How does a nanobody grip an acidic protein whose surface mixes carboxylates, oily side chains and backbone polar groups? Each calls for different chemistry, and any polar group pulled out of water needs a new partner. The target is the UPF0473 protein HMPREF9430_01662 from Erysipelotrichia.

Target sequence: MIENNTMMITDDAGNEHEVEILLTFENDDKTKKYVLFTDPNDEEGNVYAYSYNEDGSMDEVIDEEEWEMCQEVLGAFISEDDGE

Starting nanobody: EVQLVESGGGLVQPGGSLRLSCAASGFIFRIFRMSWVRQAPGKGLEWVATIRAFSGNTDYVDSVQGRFTISRDNAKKSLYLQMNSLRAEDTAVYYCAREGIKLGGRDGIGTKRGQGTLVTVSS

Folding the sequences together gives this model.
């Protein structure tokens, strides 16, 4: 079994914790990069969407058009990787 | 295509046991919270049990607590329900459910349910 991709994120209190990356991708014109991830501590099973800034920091995806793109990408990912 | 196929139902006497299985395909099983729900004759759907994707924590409706055990095997993309000490009131069609996922707090991926398997508990 291949180990999952993970990354460390820093919450608002400055605590680091590990999250599992589902996928990363770029928008169509390759001006922005995105990451979709899950948090093992999240009992509800939410998926989170963030975008990368030029300085390497990340912001939550709030914009409706960006969110819809993330939703489409997530749907495709879920359908293609069935774990067979 | 997304599929959830339940099996293991049948006729059993009160006090007996059955083990239900649900085979999943067409999606990444390991990231979804999974549930069993049931529908008794002439009644609506009743939630029975849930198992979380990552923590593996489980919850049960009070009427089955201590008698039923939900489990999952992510490598086999399968969900299970071990039912012990069965009672007539447990008679129902049991459905495997893949719970929806929120993306950034909004509804991202919807809930899916299988076709069900009939459990009849009769003396």
């Amino acid at each position: 079994m291949i180990e999952n991709n993970t990354m460390m994120i820093t919450d608002d209190a400055g605590n680091e914790h590990e999250v599992e990356i589902l996928l990363t991708f770029e928008n169509d014109d390759k001006t922005k990069k995105y990451v979709l991830f899950t948090d093992p501590n999240d009992e509800e099973g939410n998926v989170y969407a963030y975008s990368y800034n030029e300085d390497g920091s990340m912001d939550e995806v709030i914009d409706e058009e960006e969110w819809e793109m993330c939703q489409e990408v997530l749907g495709a990912f879920i359908s293609e990787d069935d774990g067979e | 295509e997304v599929q959830l196929v339940e099996s293991g139902g049948g006729l059993v006497q009160p006090g007996g046991s059955l083990r239900l299985s649900c085979a999943a395909s067409g999606f990444i099983f390991r990231i979804f919270r999974m549930s069993w729900v049931r529908q008794a004759p002439g009644k609506g759907l009743e939630w029975v049990a849930t198992i979380r994707a990552f923590s593996g924590n489980t919850d049960y409706v009070d009427s089955v607590q201590g008698r039923f055990t939900i489990s999952r095997d992510n490598a086999k993309k399968s969900l299970y329900l071990q039912m012990n000490s069965l009672r007539a009131e447990d008679t129902a069609v049991y459905y495997c459910a893949r719970e929806g996922i929120k993306l950034g707090g909004r509804d991202g991926i919807g809930t899916k349910r299988g076709q069900g398997t009939l459990v009849t508990v009769s003396s």

Every structure and binding verdict here is computed rather than measured. Numbering runs sequentially along each chain, with no antibody scheme. Each mutant is built from and compared with the working design, the best so far.

## Positions 102 and 108

Problem: In the binder's CDR3 loop, K102 and G108 make backbone hydrogen bonds to target V47 and Q71. Does K to N at position 102, with G to K at position 108, give a stronger binder?

Solution: No, it is predicted to be far weaker, with no reliable binding mode. The loop may need glycine's flexibility, but either change could be responsible.

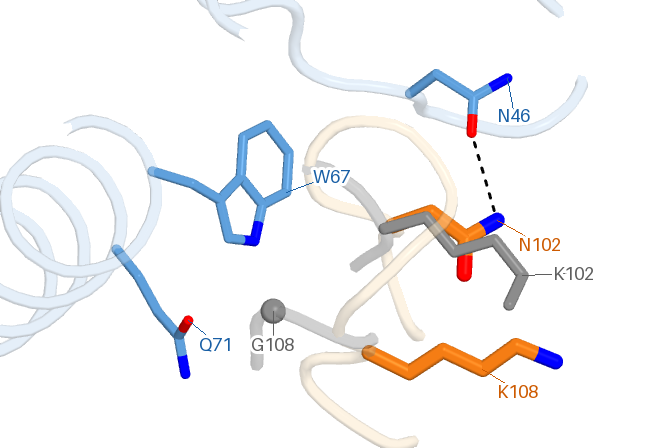
Binder changes K to N at 102 and G to K at 108, with old side chains gray, new ones orange, and target N46, W67 and Q71 blue. The close-ups each come from a single predicted structure, whose polar contacts are dashed; the text goes by what most predictions agree on, which may be fewer bonds.

## Positions 52 and 104

Problem: Binder R52 forms a salt bridge with target E43, while G104 pairs backbones with target V47. Which ranks higher, the working design or R to N at position 52 with G to H at position 104?

Solution: The working design is expected to bind far more strongly. The mutant cannot be placed confidently, perhaps because histidine crowds the target strand, though the two effects are entangled.

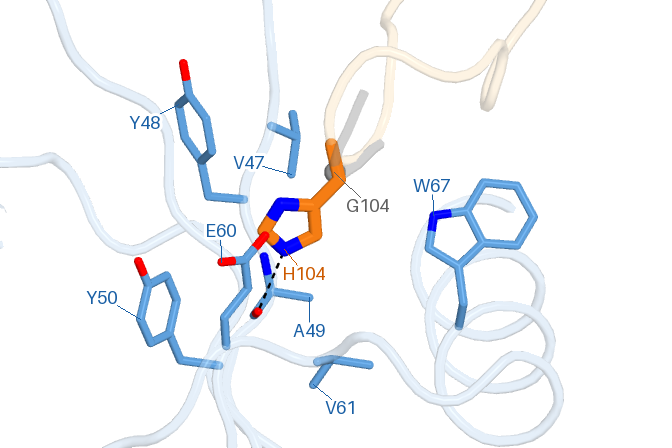
G to H at binder position 104, with target V47, A49 and V61.

## Position 104

Problem: Binder G104 holds target V47 through backbone alone. What does G to N at position 104 do to binding?

Solution: It strengthens predicted binding and enters the working design. N104 keeps that bond, rests against target A49 and hydrogen-bonds to the backbones of target A49 and V61. These gains apparently outweigh two lost contacts, binder L103 with target L74 and binder R106 with target I62.

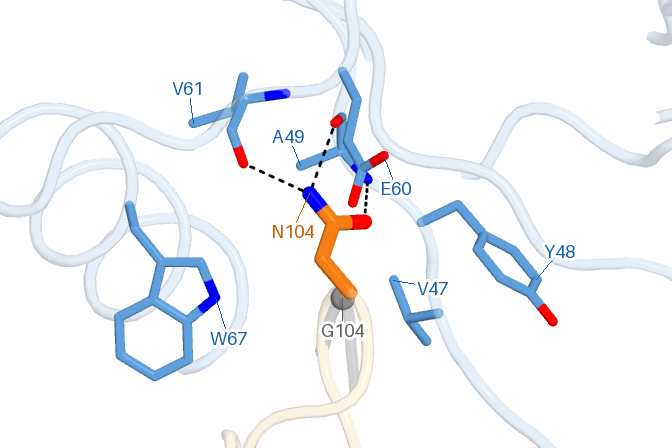
G to N at binder position 104, with target V47, A49 and V61.

## Positions 28 and 104

Problem: Binder I28, in CDR1, lies against target F77 and I78, while N104 links target V47, A49 and V61. Up, down or flat: where does binding go with I to T at position 28 and N to G at position 104?

Solution: Sharply down, in the model. Both positions keep their backbone pairing but lose their side-chain contacts, although binder L103 and R106 recover theirs. The drop exceeds the earlier gain, suggesting that polar threonine also suits this oily helix poorly.

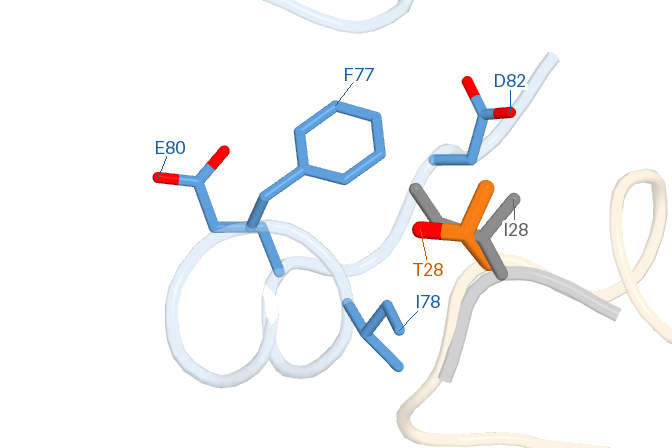
I to T at binder position 28, with target F77 and I78.

## Position 54

Problem: Binder F54, in CDR2, leans on target T38 and P40. What affinity change is expected from F to P at position 54?

Solution: None to speak of is predicted, and F54 stays. Proline makes no lasting target contact, so the ring probably contributes little overall.

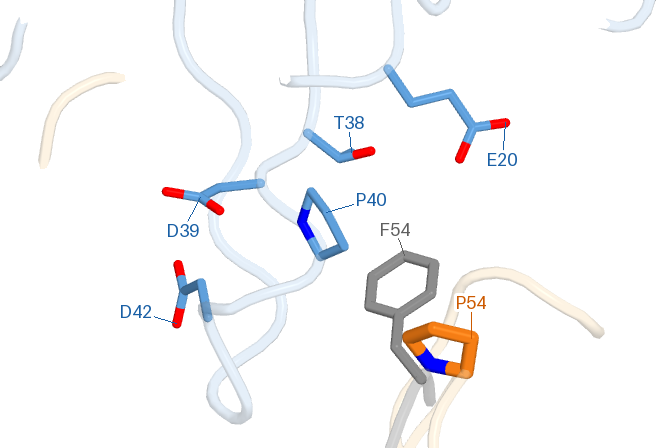
F to P at binder position 54, with target T38 and P40.

## Positions 33 and 109

Problem: Binder R33 pairs with the charge of target E44, and I109 covers target L74 and I78. Would we regret ordering R to Y at position 33 with I to R at position 109?

Solution: Probably, since predicted binding is far worse and no dependable complex emerges. A charge against the hydrophobic helix is a plausible cause, but tyrosine may share the blame.

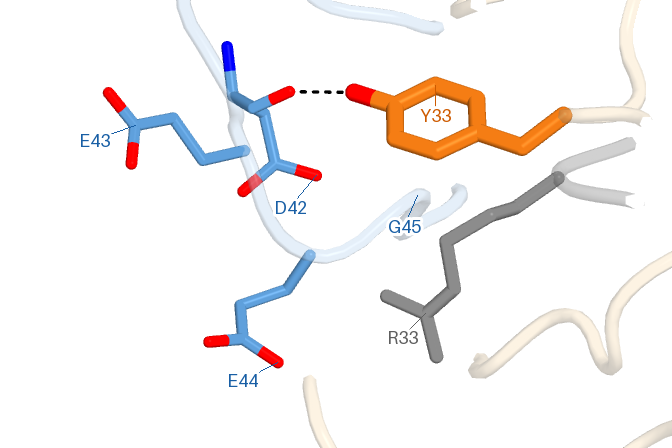
R to Y at binder position 33, with target E43 and E44.

## Position 30

Problem: Binder R30, in CDR1, makes a salt bridge to target E20. Does R to L at position 30 give a stronger binder?

Solution: No, the prediction is a far weaker one, without a trustworthy pose. Leucine cannot pair with a carboxylate, so this lone change suggests the bridge is an anchor.

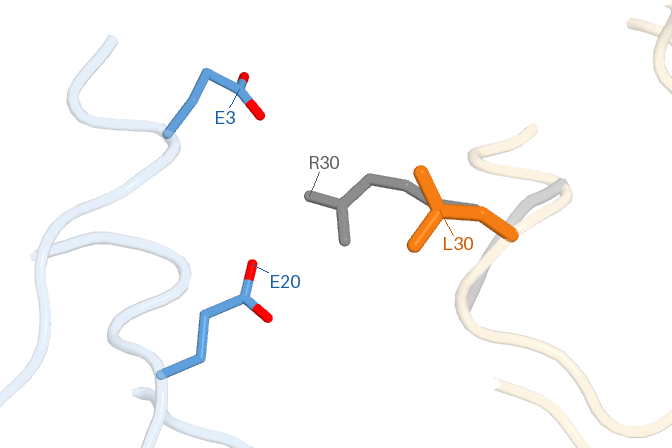
R to L at binder position 30, laid onto the earlier design's pose, with target E3 and E20.

## Positions 26 and 101

Problem: Binder G26 grazes target I78 and S79, and I101 sits against target V47. How does G to S at position 26 with I to L at position 101 rank against the working design?

Solution: They look equivalent in the model, and neither change is kept. S26 remains peripheral, L101 touches target G45 as well as V47, and binder K102 gains a backbone bond to G45. Extra contacts need not improve a design.

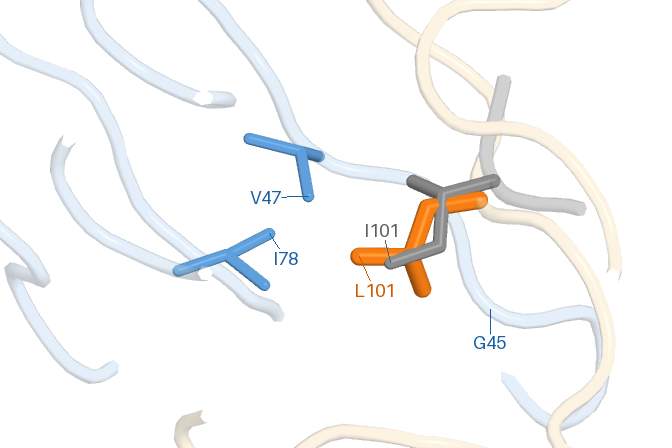
I to L at binder position 101, with target G45 and V47.

## Positions 28 and 32

Problem: Binder I28 contacts target F77 and I78, and F32 also presses on I78. What does I to Y at position 28, with F to L at position 32, do to binding?

Solution: It weakens predicted binding. Y28 preserves the old contacts, but L32 only brushes target I78, which loses binder I109 and gains binder I101. Poorer packing there may explain the decline, with neither change isolated.

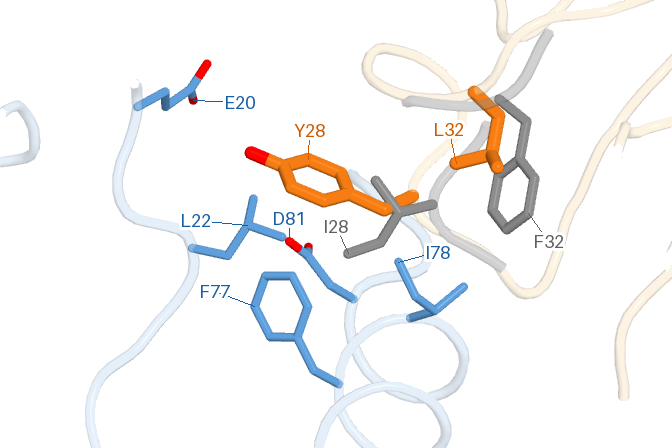
Binder changes I to Y at 28 and F to L at 32, with target F77 and I78.

## Position 104 again

Problem: The amide of binder N104 bonds to the target backbone at A49 and V61. Does F in its place, N to F at position 104, send binding up, down or leave it flat?

Solution: Far down, by prediction, with no convincing docked structure. A phenyl ring cannot make those hydrogen bonds and is probably too bulky.

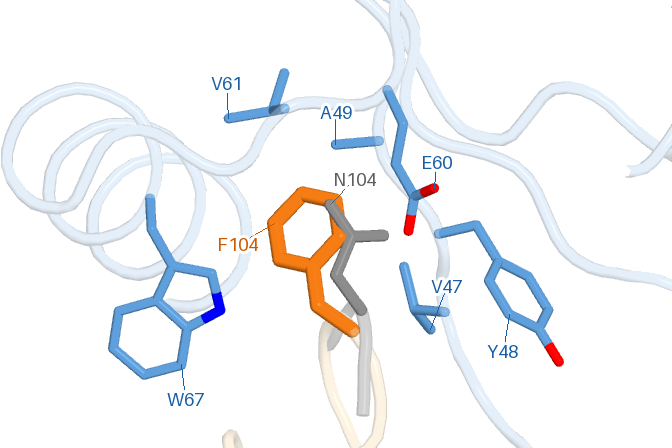
N to F at binder position 104, with target A49, V61 and W67.

## Positions 104 and 108

Problem: Binder N104 bridges target A49 and V61, and the G108 backbone bonds to target Q71. What happens to expected affinity with N to F at position 104 and G to D at position 108?

Solution: A large decrease is computed, and the pose is uncertain. Phenylalanine alone already does this, so we learn only that aspartate fails to rescue it.

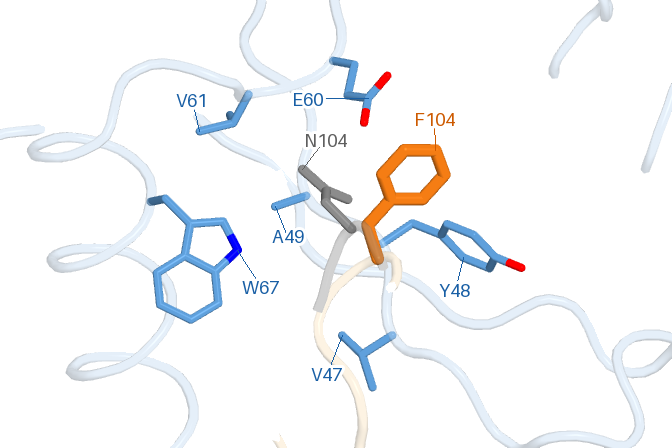
N to F at binder position 104, with target V47, A49 and V61.

## Positions 28 and 107

Problem: Binder I28 rests on target F77 and I78, while D107 skims target W67 and Q71. Would we regret ordering I to V at position 28 with D to N at position 107?

Solution: Not really, as predicted binding is about unchanged, though the working design stands. V28 keeps the contacts and adds target D81, while N107 stays marginal. A smaller hydrophobic residue seems adequate at 28.

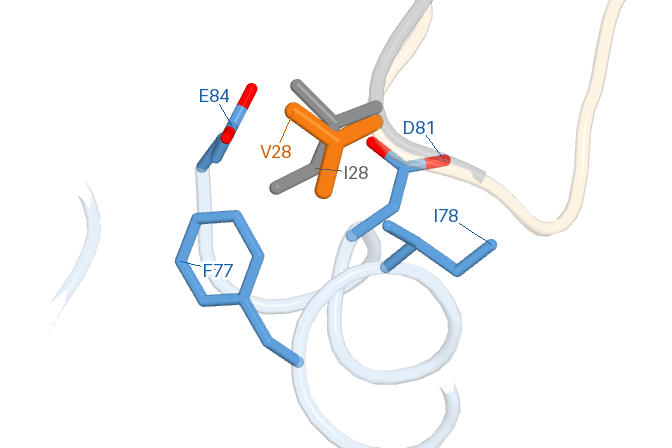
I to V at binder position 28, with target F77, I78 and D81.

## A charge at position 104

Problem: Binder N104 offers a neutral amide to target A49 and V61. Does N to K at position 104 make a stronger binder?

Solution: No, modelled binding is much weaker, with no credible placement. Lysine can donate hydrogen bonds, but its length and charge probably fit badly here.

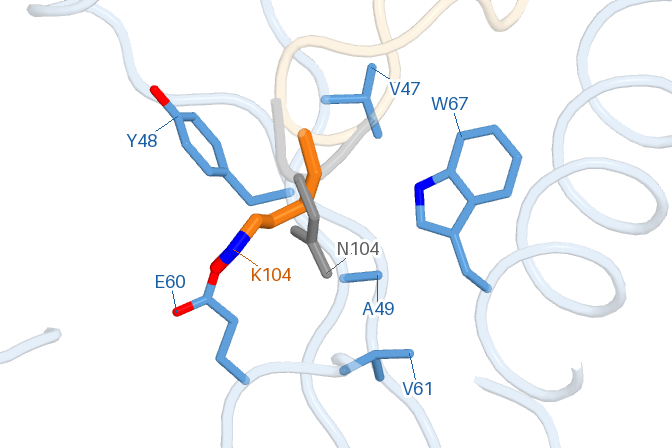
N to K at binder position 104, with target A49, E60 and V61.

## Positions 52 and 107

Problem: Binder R52 now simply lies against target E43, and D107 hardly reaches target W67 and Q71. Which binds more strongly, the working design or R to K at position 52 with D to R at position 107?

Solution: The working design, by a wide predicted margin. Yet K52 forms a salt bridge with E43 and R107 remains at the fringe, so the contacts do not explain the loss.

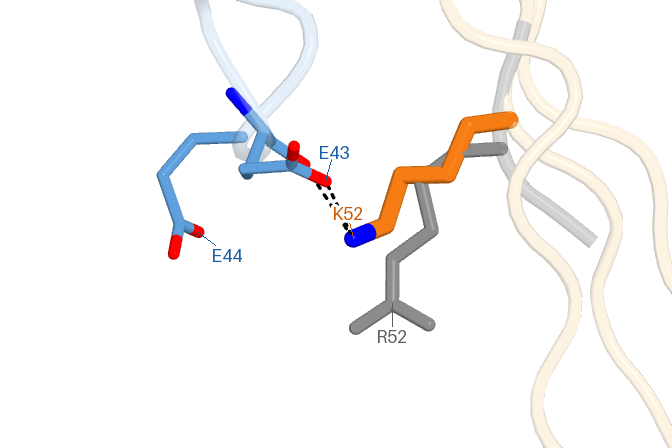
R to K at binder position 52, with target E43 and E44.

## Positions 33 and 54

Problem: Binder R33 has a salt bridge to target E44, and F54 touches target T38 and P40. What does R to S at position 33, with F to N at position 54, do to binding?

Solution: It strengthens computed binding, and both changes carry forward. N54 still meets P40 and hydrogen-bonds to the target backbone at D39 and D42. S33 has no persistent partner, and binder R52 leaves target E43. Backbone bonds may be worth more than an exposed ion pair here, but neither change earns credit alone.

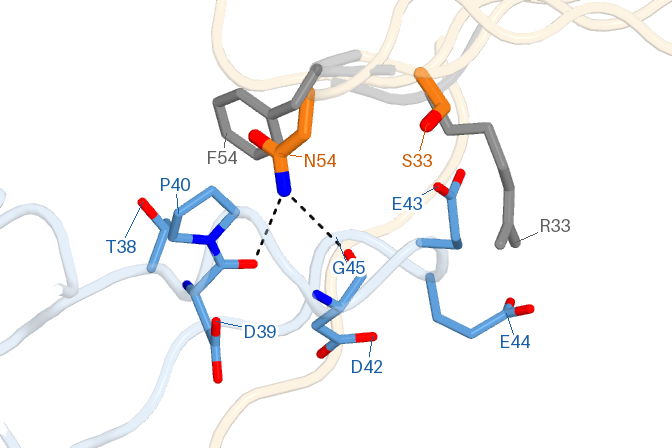
Binder changes R to S at 33 and F to N at 54, with target D39, P40, D42 and E44.

## Positions 31 and 111

Problem: Binder I31 contacts target L22 and I78, while T111 has no regular target partner. Up, down or flat: how does binding respond to I to L at position 31 with T to D at position 111?

Solution: Up, the model predicts, and both join the working design. L31 keeps only L22, and D111 also lacks a stable contact, so the interface offers no clear explanation.

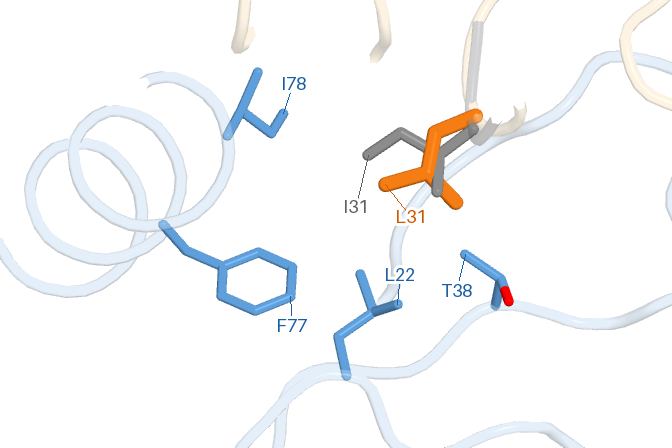
I to L at binder position 31, with target L22 and I78.

## Position 106

Problem: Binder R106 lies along target W67 and forms a salt bridge with target E64. What affinity change should we expect from R to K at position 106?

Solution: Essentially none is predicted, and R106 stays. Lysine keeps the W67 contact without the bridge, suggesting that this ion pair adds little.

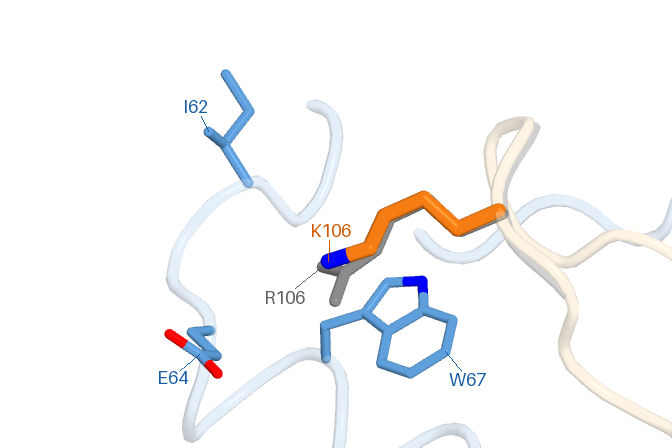
R to K at binder position 106, with target E64 and W67.

## What the target wants

The best design carries I to L at position 31, R to S at 33, F to N at 54, G to N at 104 and T to D at 111. It is predicted to bind far better than the start, through a confidently modelled interface.

Final nanobody: EVQLVESGGGLVQPGGSLRLSCAASGFIFRLFSMSWVRQAPGKGLEWVATIRANSGNTDYVDSVQGRFTISRDNAKKSLYLQMNSLRAEDTAVYYCAREGIKLNGRDGIGDKRGQGTLVTVSS

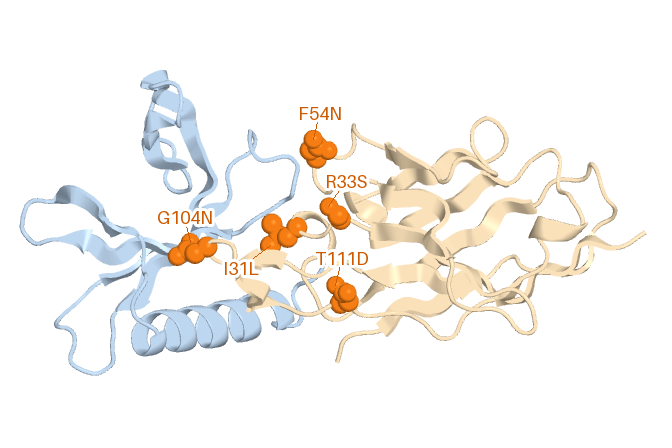
The final complex, with the target pale blue, the binder pale orange and side chains that differ from the start as orange spheres.

The predictions favor a CDR3 that pairs backbones with target V47 through positions 102 and 104, with a compact, neutral asparagine at 104 reaching target A49 and V61. Around it, binder I101 and L103 supply hydrophobic packing, a long side chain at 106 lies on target W67, and G108 bonds to target Q71.

They also favor hydrophobic binder residues at 28, 31, 32 and 109, covering target L22, L74, F77 and I78, with arginine at 30 facing target E20. Small polar residues at 33 and 54 do well together, although the N54 contacts do not persist in the final model.

The models argue against bulky or charged residues at 104, against losing the charge at 30 and, less certainly because those changes come in pairs, against thinning the packing around target I78. Salt bridges need judging individually: the one to target E20 appears important, while those to E43, E44 and E64 appear dispensable.